# Side-chain preferences of a nanobody modelled against the toxin RelE

A site built largely from β-strands and short loops sets a binder a mixed chemical problem. On the bacterial addiction module toxin RelE, the surface considered here has exposed hydrophobic side chains, a lysine with a greasy stem and a charged tip, and a pair of glycines that offer only backbone. A nanobody must cover the nonpolar parts without burying polar groups that have no partner.

RelE sequence: MQLLGKNIVDEFKKKHPTSRKALDRWMKLIEGTEFKNPQDIKQIFGGNVDFVGGQTVFDVGGNKVRAITKIAFGMKVVLVTHVLTHTEYDKDKWKE

Starting nanobody: QVQLQESGGGLVQPGGSLRLSCAASGFTLGNYDMYWVRQAPGEGREWVSVINWSSGIKYYADSVKGRFTIARDNVKNTLYLLMDSLKSDDTAVYYCAAADYSRKYPGGEYHWGQGTQVTVSS

The two are predicted to dock like this:
Amino acid sequence: MQLLGKNIVDEFKKKHPTSRKALDRWMKLIEGTEFKNPQDIKQIFGGNVDFVGGQTVFDVGGNKVRAITKIAFGMKVVLVTHVLTHTEYDKDKWKE
Amino acid sequence: QVQLQESGGGLVQPGGSLRLSCAASGFTLGNYDMYWVRQAPGEGREWVSVINWSSGIKYYADSVKGRFTIARDNVKNTLYLLMDSLKSDDTAVYYCAAADYSRKYPGGEYHWGQGTQVTVSS
């Protein structure tokens, strides 16, 4: 998949250096894999992915970080819209 | 009825410029992630550019970065693709698409235009 919005991930990594390895591994996995449908995502991420209101939310770094994305399967694009701590995610401000 | 209508395609020489338009009716395009996608003969559809509806942030495929510009006019309800320094590899049918994430399904649904032909040839 082509990963867009990497600047949002990079800004989060600067503020949260302990999440850098997990986020880098997650980005490499997204870029190295083609997802054709939601089942392909579930097969790889299992309980570390949820589908919320047409968006795809990844649990990165053992429930410490949420990457909120929009996935265009037919275009092979994953667009990162937010990267949040668990606490920030629970406030639901990323929902619009 | 949601509709998208592309226009502005044509024949142009290498190094030339074109402006594609995508007029939206039946919805407000400013509420949707808007894509430009192209399909060359014998190829699959290739993503070209997207503008995020809420942030207004623009993204480009590496093959067009620095040469193409996506823009929207919310007053005219129209999406644009400004194409500069055109190459023969840019020859394709160009589509606009609106990503509708209001559905429950992951990845949303897309509303597609009919496409406009761009041909770059000497």
């Amino acid at each position: 998949m082509q990963l867009l919005g990497k600047n949002i991930v990079d800004e989060f990594k600067k503020k949260h250096p302990t999440s850098r390895k997990a986020l880098d591994r997650w980005m490499k996995l997204i870029e190295g894999t083609e997802f054709k449908n939601p089942q392909d995502i579930k097969q790889i991420f299992g309980g570390n992915v949820d589908f919320v209101g047409g968006q795809t939310v990844f649990d990165v770094g053992g429930n410490k970080v949420r990457a909120i994305t929009k996935i265009a399967f037919g275009m092979k694009v994953v667009l990162v819209t937010h990267v949040l701590t668990h606490t920030e995610y629970d406030k639901d401000k990323w929902k619009e | 009825q949601v509709q998208l209508q592309e226009s502005g395609g044509g024949l142009v020489q290498p190094g030339g410029s074109l402006r594609l338009s995508c007029a939206a009716s039946g919805f407000t395009l400013g509420n949707y992630d808007m894509y430009w996608v192209r399909q060359a003969p014998g190829e699959g559809r290739e993503w070209v550019s997207v503008i995020n509806w809420s942030s207004g942030i623009k993204y480009y495929a590496d093959s067009v970065k620095g040469r193409f510009t996506i823009a929207r006019d919310n007053v005219k309800n129209t999406l644009y693709l400004l194409m500069d320094s055109l190459k023969s590899d840019d020859t394709a049918v160009y589509y606009c698409a609106a990503a509708d994430y209001s559905r429950k399904y992951p990845g949303g649904e897309y509303h597609w235009g009919q496409g406009t032909q761009v041909t770059v040839s000497s």

All structures and outcomes described here are computed predictions, and none has been tested in the laboratory. Residues are numbered sequentially along each chain, without an antibody numbering scheme.

In the starting model, the nanobody's Tyr35, Val37, Trp47, Tyr110 and Trp112 gather around RelE Met75. Binder Tyr59 covers a patch around RelE Leu4, binder Asp33 forms a salt bridge with RelE Lys70, and CDR3, the third binding loop, runs past RelE Gly54. Each candidate is made from, and compared with, the best design so far, called the parent.

## CDR3 and CDR2 against the target's strands

Tyr101Phe + Tyr105Asn, both in CDR3, ranks higher than the starting design and becomes the parent. Tyr101 rests against RelE Lys70, whereas Phe101 also reaches Ile71 and forms a backbone-to-backbone hydrogen bond with Gly54. Position 105 stays peripheral: tyrosine grazes RelE Gly54, and asparagine grazes Gly53 and Gly54. Losing the hydroxyl may let the ring at 101 settle closer to nonpolar atoms, but the gain cannot be assigned to either edit alone.

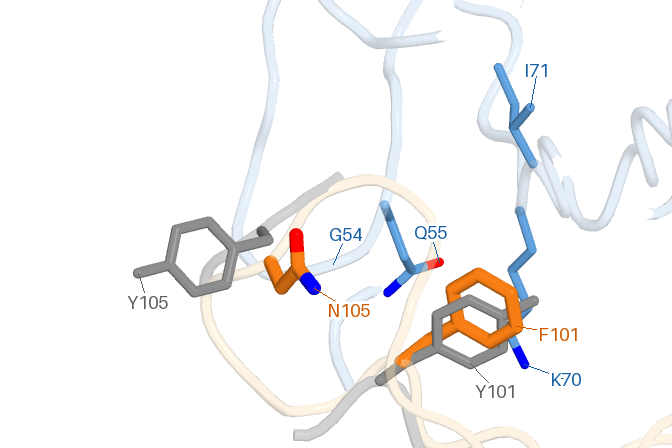
Tyr101Phe + Tyr105Asn near RelE Gly54, Lys70 and Ile71, with old side chains in gray, new ones in orange and target residues in blue. These views use one predicted model apiece and draw its polar contacts as dashes; some don't hold up in repeat predictions, and the text doesn't count them.

Tyr59Asp, in CDR2, produces a large predicted loss. The tyrosine lies across RelE Leu4, Gly5 and Leu79, and with aspartate the nanobody has no reliable placement. A short, charged side chain is probably a poor cover for these leucines, which cannot compensate it for shedding water.

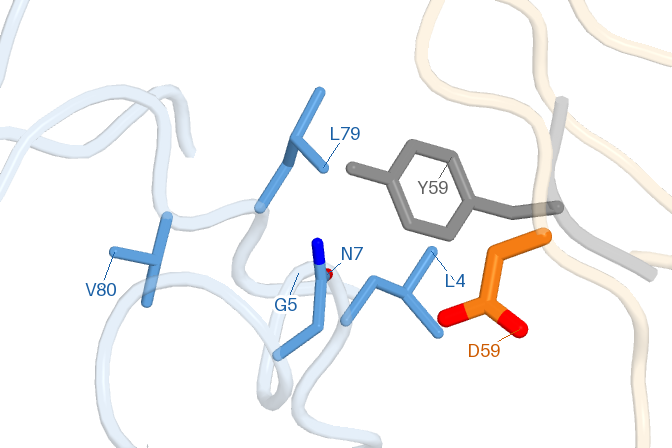
Tyr59Asp beside RelE Leu4, Gly5 and Leu79.

With Pro106Ala, in CDR3, predicted affinity decreases. Alanine still meets RelE Pro38 and Phe51, as proline does, but framework Trp47 loses its contact with RelE Met75. Proline restricts its own backbone, so it may hold the loop in a shape that helps seat the rest of the nanobody.

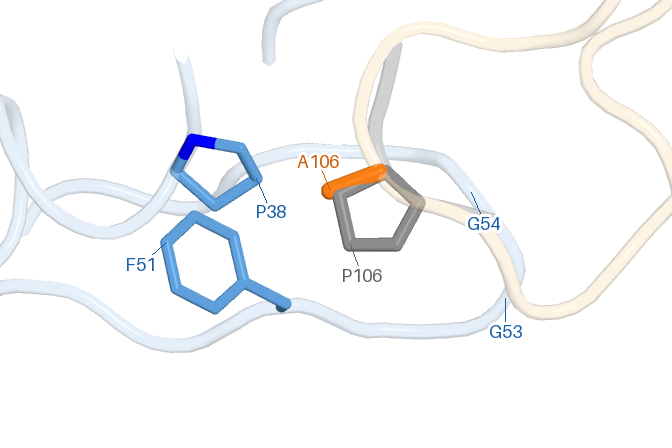
Pro106Ala beside RelE Pro38 and Phe51.

Phe101Trp underperforms the parent in silico. The indole lies against RelE Gly54, Lys70 and Ile71, but the backbone hydrogen bond to Gly54 disappears. The larger ring plausibly displaces the main chain, at a cost that its extra surface does not repay.

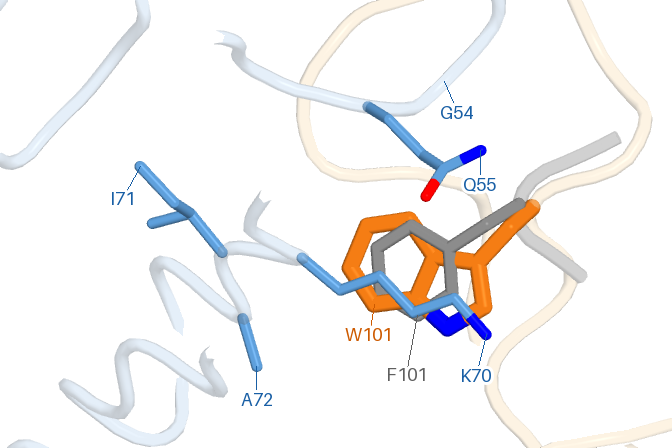
Phe101Trp with RelE Gly54, Lys70 and Ile71.

Tyr59Val + Gly108Ser ranks far lower. In the parent, Tyr59 covers the RelE leucine patch and Gly108, in CDR3, only skims RelE Gly54; the candidate yields no dependable complex. Valine is hydrophobic but may be too short to replace the ring, and serine may strain the loop. Either edit could be responsible.

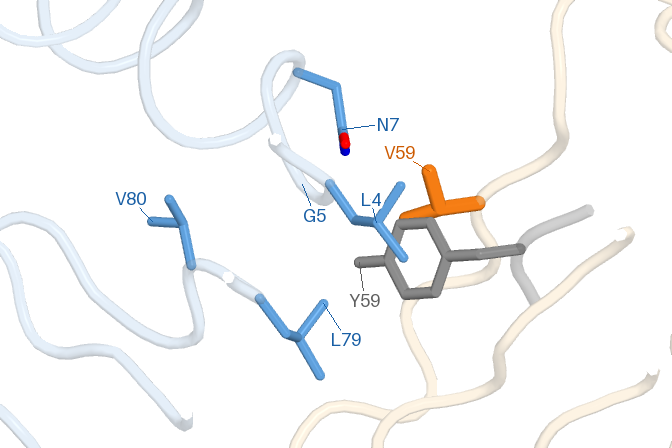
Tyr59Val, one edit of the pair, near RelE Leu4, Gly5 and Leu79.

## The surface from Lys70 to Met75 and its flanks

Tyr35Leu + Phe101Glu is predicted to be strongly deleterious. The edits remove a CDR1 ring that touches RelE Met75 and the CDR3 ring at Lys70 and Ile71, and the resulting model is too uncertain to show new contacts. Glutamate could in principle pair with the lysine, but any such attraction fails to rescue this combination.

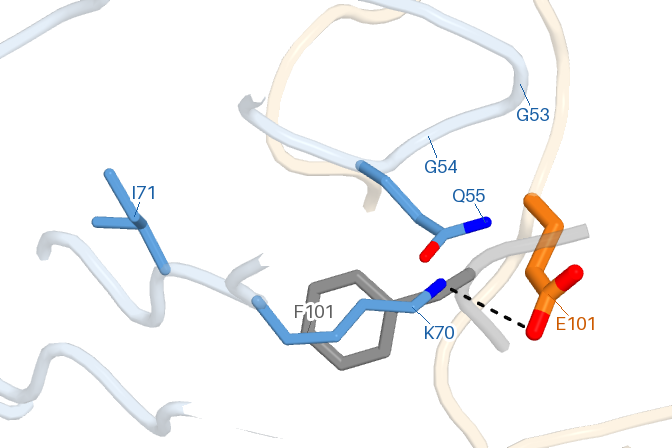
Phe101Glu, one edit of the pair, near RelE Gly54, Lys70 and Ile71.

Tyr110Trp, in CDR3, gives a predicted gain and is carried forward with Phe101 and Asn105. In the preceding parent, Tyr110 leans on RelE Met75; tryptophan lies against Ala72 instead, and binder Tyr35 also gives up its Met75 contact. The small alanine may leave room for a broad indole to lie close to the strand, a fit that appears to outweigh the contacts lost.

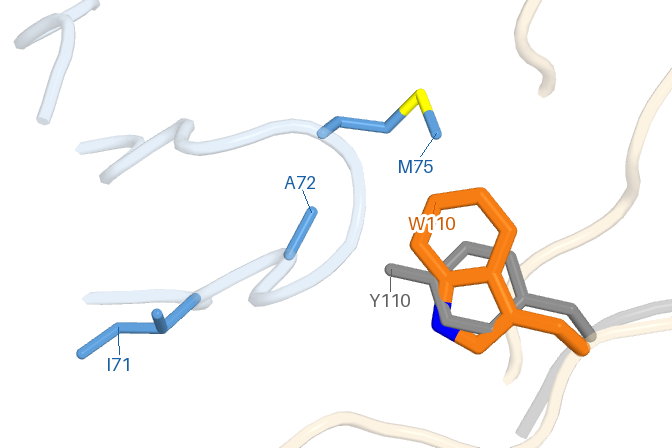
Tyr110Trp beside RelE Ile71, Ala72 and Met75.

Predicted affinity decreases sharply with Tyr59Thr + Pro106Glu. The parent's Tyr59 covers RelE Leu4, Gly5 and Leu79, and its Pro106 meets Pro38 and Phe51, while the candidate cannot be placed with confidence. Both edits put polar groups where nonpolar surfaces meet, a likely cause, although their effects are not separated.

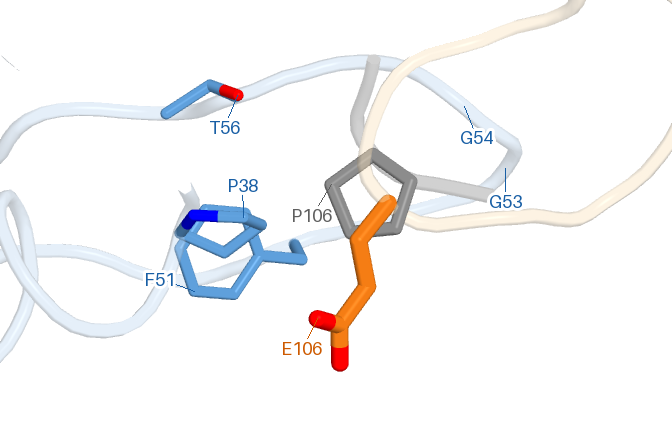
Pro106Glu, one edit of the pair, near RelE Pro38 and Phe51.

Phe101Leu + Pro106Leu ranks far below the parent. No trustworthy arrangement replaces the contacts of Phe101 with RelE Gly54, Lys70 and Ile71, or those of Pro106 with Pro38 and Phe51. Because both replacements are nonpolar, hydrophobicity alone seems insufficient at one or both positions.

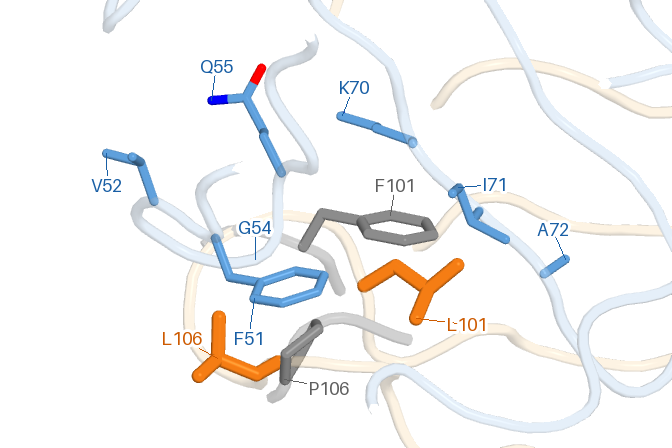
Phe101Leu + Pro106Leu with RelE Phe51, Gly54, Lys70 and Ile71.

Phe101Asp alone brings a large predicted loss. The phenyl ring's packing on RelE Gly54, Lys70 and Ile71 gives way to an unresolved interface. This suggests that position 101 uses the lysine's hydrocarbon stem more than its charge, which already has a partner in binder Asp33.

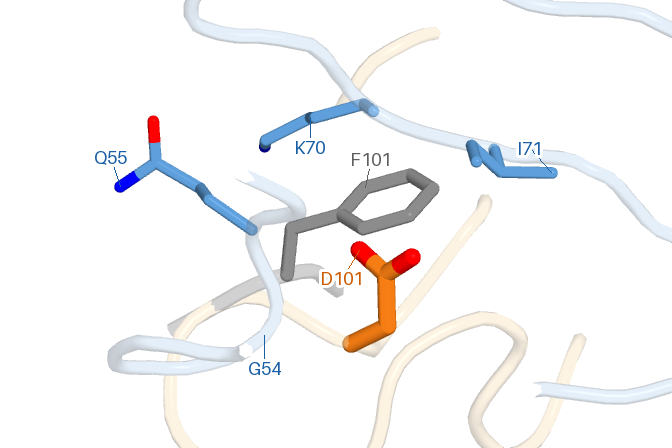
Phe101Asp near RelE Gly54, Lys70 and Ile71.

Phe101Tyr + Trp110Phe underperforms by a wide margin in silico. Tyr101 still touches RelE Gly54 and Lys70, but loses Ile71 and the backbone hydrogen bond, and binder Asp33 no longer packs against Lys70. Phe110 keeps RelE Ala72 and adds Met75, which binder Tyr35 also regains. The added contact at Met75 apparently cannot offset the disturbance around Lys70, the smaller ring at 110, or both.

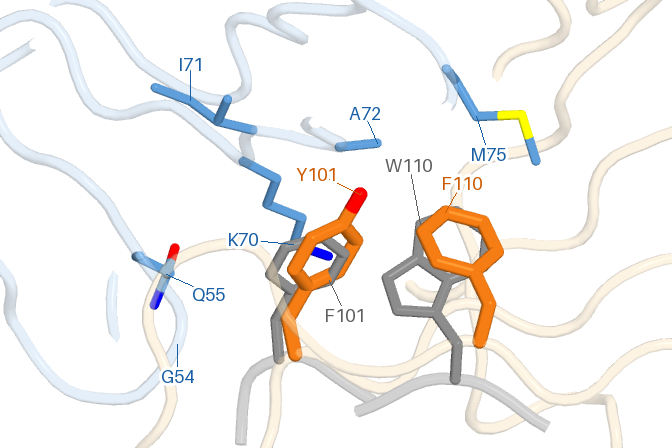
Phe101Tyr + Trp110Phe with RelE Gly54, Lys70, Ile71, Ala72 and Met75.

## The CDR1 and CDR2 rim

Ile57Glu, in CDR2, is predicted to be neutral, and the parent is retained. Neither side chain makes a persistent contact with RelE, which probably explains why a charge is tolerated. The hydrogen bond between binder Phe101 and RelE Gly54 is absent in this model, so that bond alone does not seem to determine the ranking.

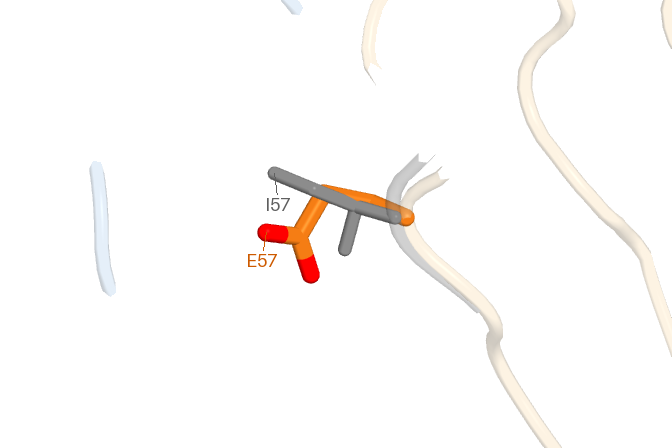
Ile57Glu, with no RelE residue near enough to be drawn.

Tyr35His + Ser54Ile ranks much lower. In the parent, Tyr35 only brushes RelE Ala72 and Val77, and the binder's Ser54, in CDR2, has no lasting target contact. The candidate nevertheless lacks a well-defined binding mode, a result these sparse contacts do not explain.

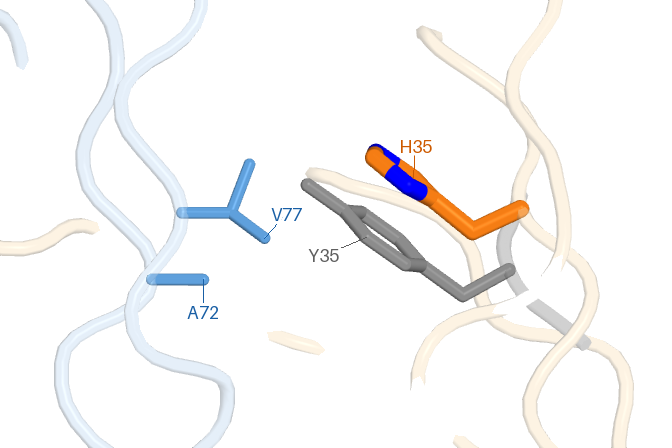
Tyr35His, one edit of the pair, beside RelE Ala72 and Val77.

## CDR3 around the target's glycine pair

Phe101Leu + Pro106Ile causes a steep decrease in predicted affinity. The parent's CDR3 rests on RelE Lys70 and Ile71 at one position and on Pro38 and Phe51 at the other, but the edited loop has no reliable placement. As with the double leucine, aliphatic chains may fail to reproduce a flat ring, a constrained backbone, or both.

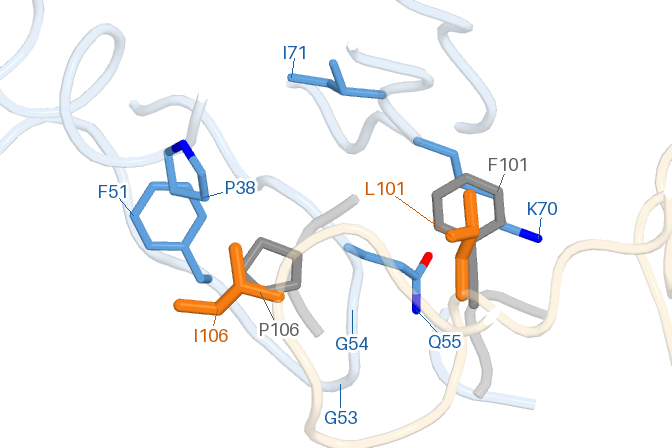
Phe101Leu + Pro106Ile with RelE Pro38, Phe51, Lys70 and Ile71.

Asn105Arg ranks about level with the parent and is not carried forward. Arginine, like asparagine, makes only glancing contact with RelE Gly53 and Gly54. Tolerance of this change in length and charge suggests that the side chain points mostly into solvent.

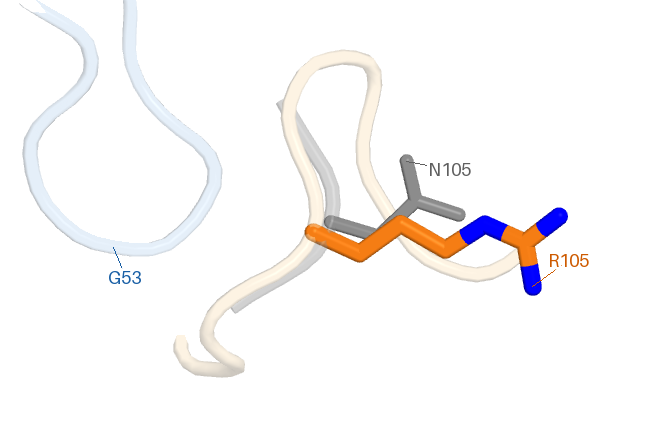
Asn105Arg near RelE Gly53.

Phe101Ser is predicted to be highly deleterious. Phenylalanine spans RelE Gly54, Lys70 and Ile71, whereas serine gives no credible complex. Serine has the same backbone groups available for bonding to Gly54, so the missing ring is the likely cause.

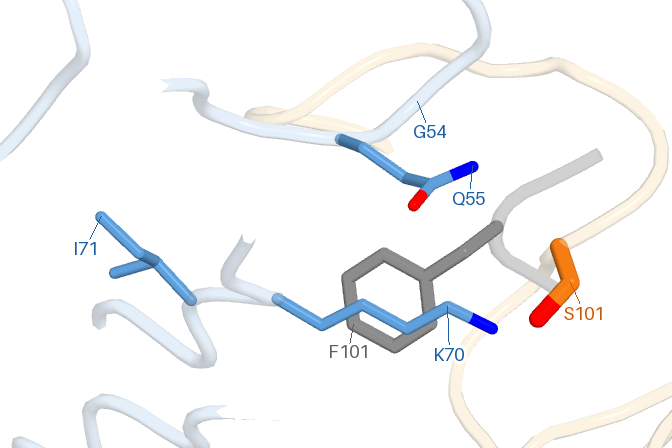
Phe101Ser near RelE Gly54, Lys70 and Ile71.

Phe101Thr also ranks far lower. The parent's contacts with RelE Gly54, Lys70 and Ile71 again have no dependable counterpart. Threonine carries a methyl group that serine lacks, but it is presumably still too small and polar to fill the ring's place.

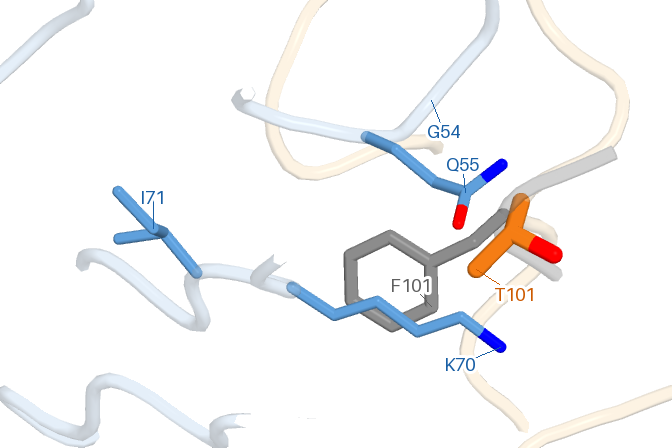
Phe101Thr with RelE Gly54, Gln55, Lys70 and Ile71.

Gly108Ser on its own leads to a large predicted loss. Glycine lightly touches RelE Gly54, while serine grazes Ile71 and Ala72 instead, and binder Trp110 picks up Met75. These shifts suggest a rearranged loop, perhaps because glycine permits backbone angles or a close approach that serine does not. This edit could thus account for the earlier Tyr59Val + Gly108Ser result, leaving the effect of valine unknown.

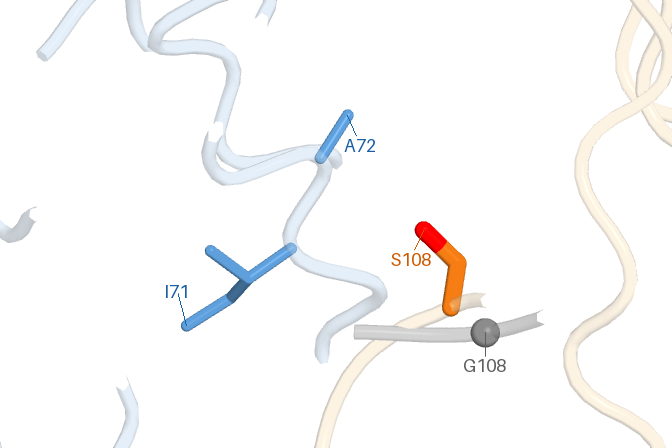
Gly108Ser beside RelE Ile71 and Ala72.

Pro106Tyr ranks lower than the parent. Tyrosine retains proline's contacts with RelE Pro38 and Phe51, so a change of partners does not explain the loss. Since small alanine and large tyrosine both fall short, proline's shape and rigidity probably matter more than side-chain volume.

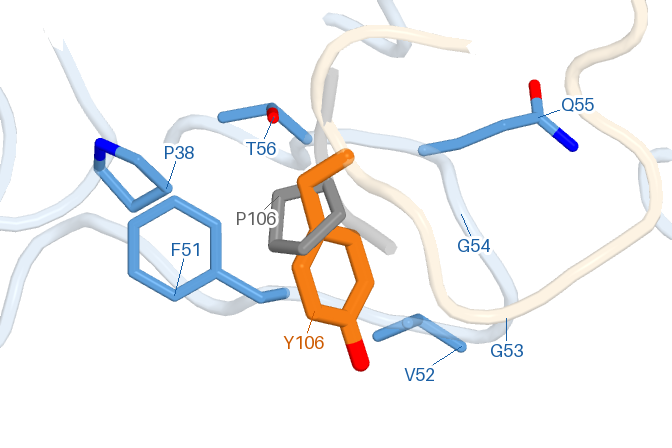
Pro106Tyr beside RelE Pro38 and Phe51.

## The whole interface

The best design overall is Tyr101Phe + Tyr105Asn + Tyr110Trp. It ranks far higher than the starting nanobody, and its interface is predicted with moderate confidence.

Final nanobody: QVQLQESGGGLVQPGGSLRLSCAASGFTLGNYDMYWVRQAPGEGREWVSVINWSSGIKYYADSVKGRFTIARDNVKNTLYLLMDSLKSDDTAVYYCAAADFSRKNPGGEWHWGQGTQVTVSS

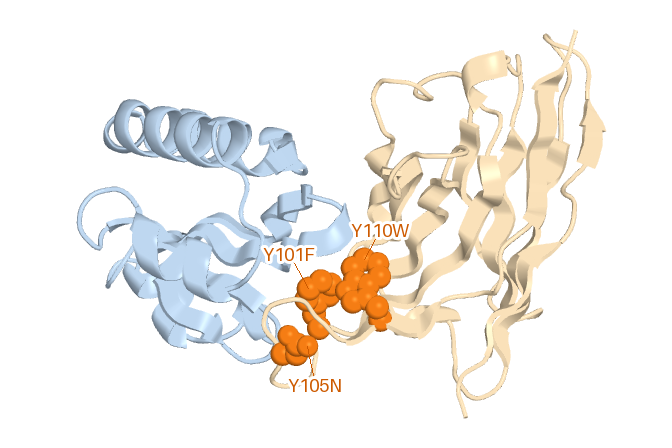
The final complex, with RelE in pale blue, the nanobody in pale orange and the side chains that differ from the start as orange spheres.

The predictions favor a binder that lays closely fitted rings on RelE's nonpolar surfaces. Among the residues tried, these are phenylalanine at 101 against RelE Gly54, Lys70 and Ile71, tryptophan at 110 over Ala72, and tyrosine at 59 across Leu4, Gly5 and Leu79. They also favor proline at 106, facing RelE Pro38 and Phe51, and glycine at 108, probably to preserve the shape of CDR3.

In the final model, the backbones of binder Phe101 and Arg103 hydrogen-bond to RelE Gly54, and binder Asp33 keeps its salt bridge with Lys70. Framework Val37 touches RelE Met75, while framework Trp47 covers Leu4, Met75 and Val77 and hydrogen-bonds to Gln2. Binder positions 33, 37, 47 and 103 are never varied, so their preferences remain untested.

The predictions argue against small polar or acidic residues at 101, and less strongly against tryptophan there. Aspartate at 59, serine at 108 and replacements for Pro106 are likewise disfavored. Tyr35 is prudent to keep, although it is changed only alongside other edits. Charge is tolerated at the rim, as glutamate at 57 or arginine at 105, but brings no predicted gain.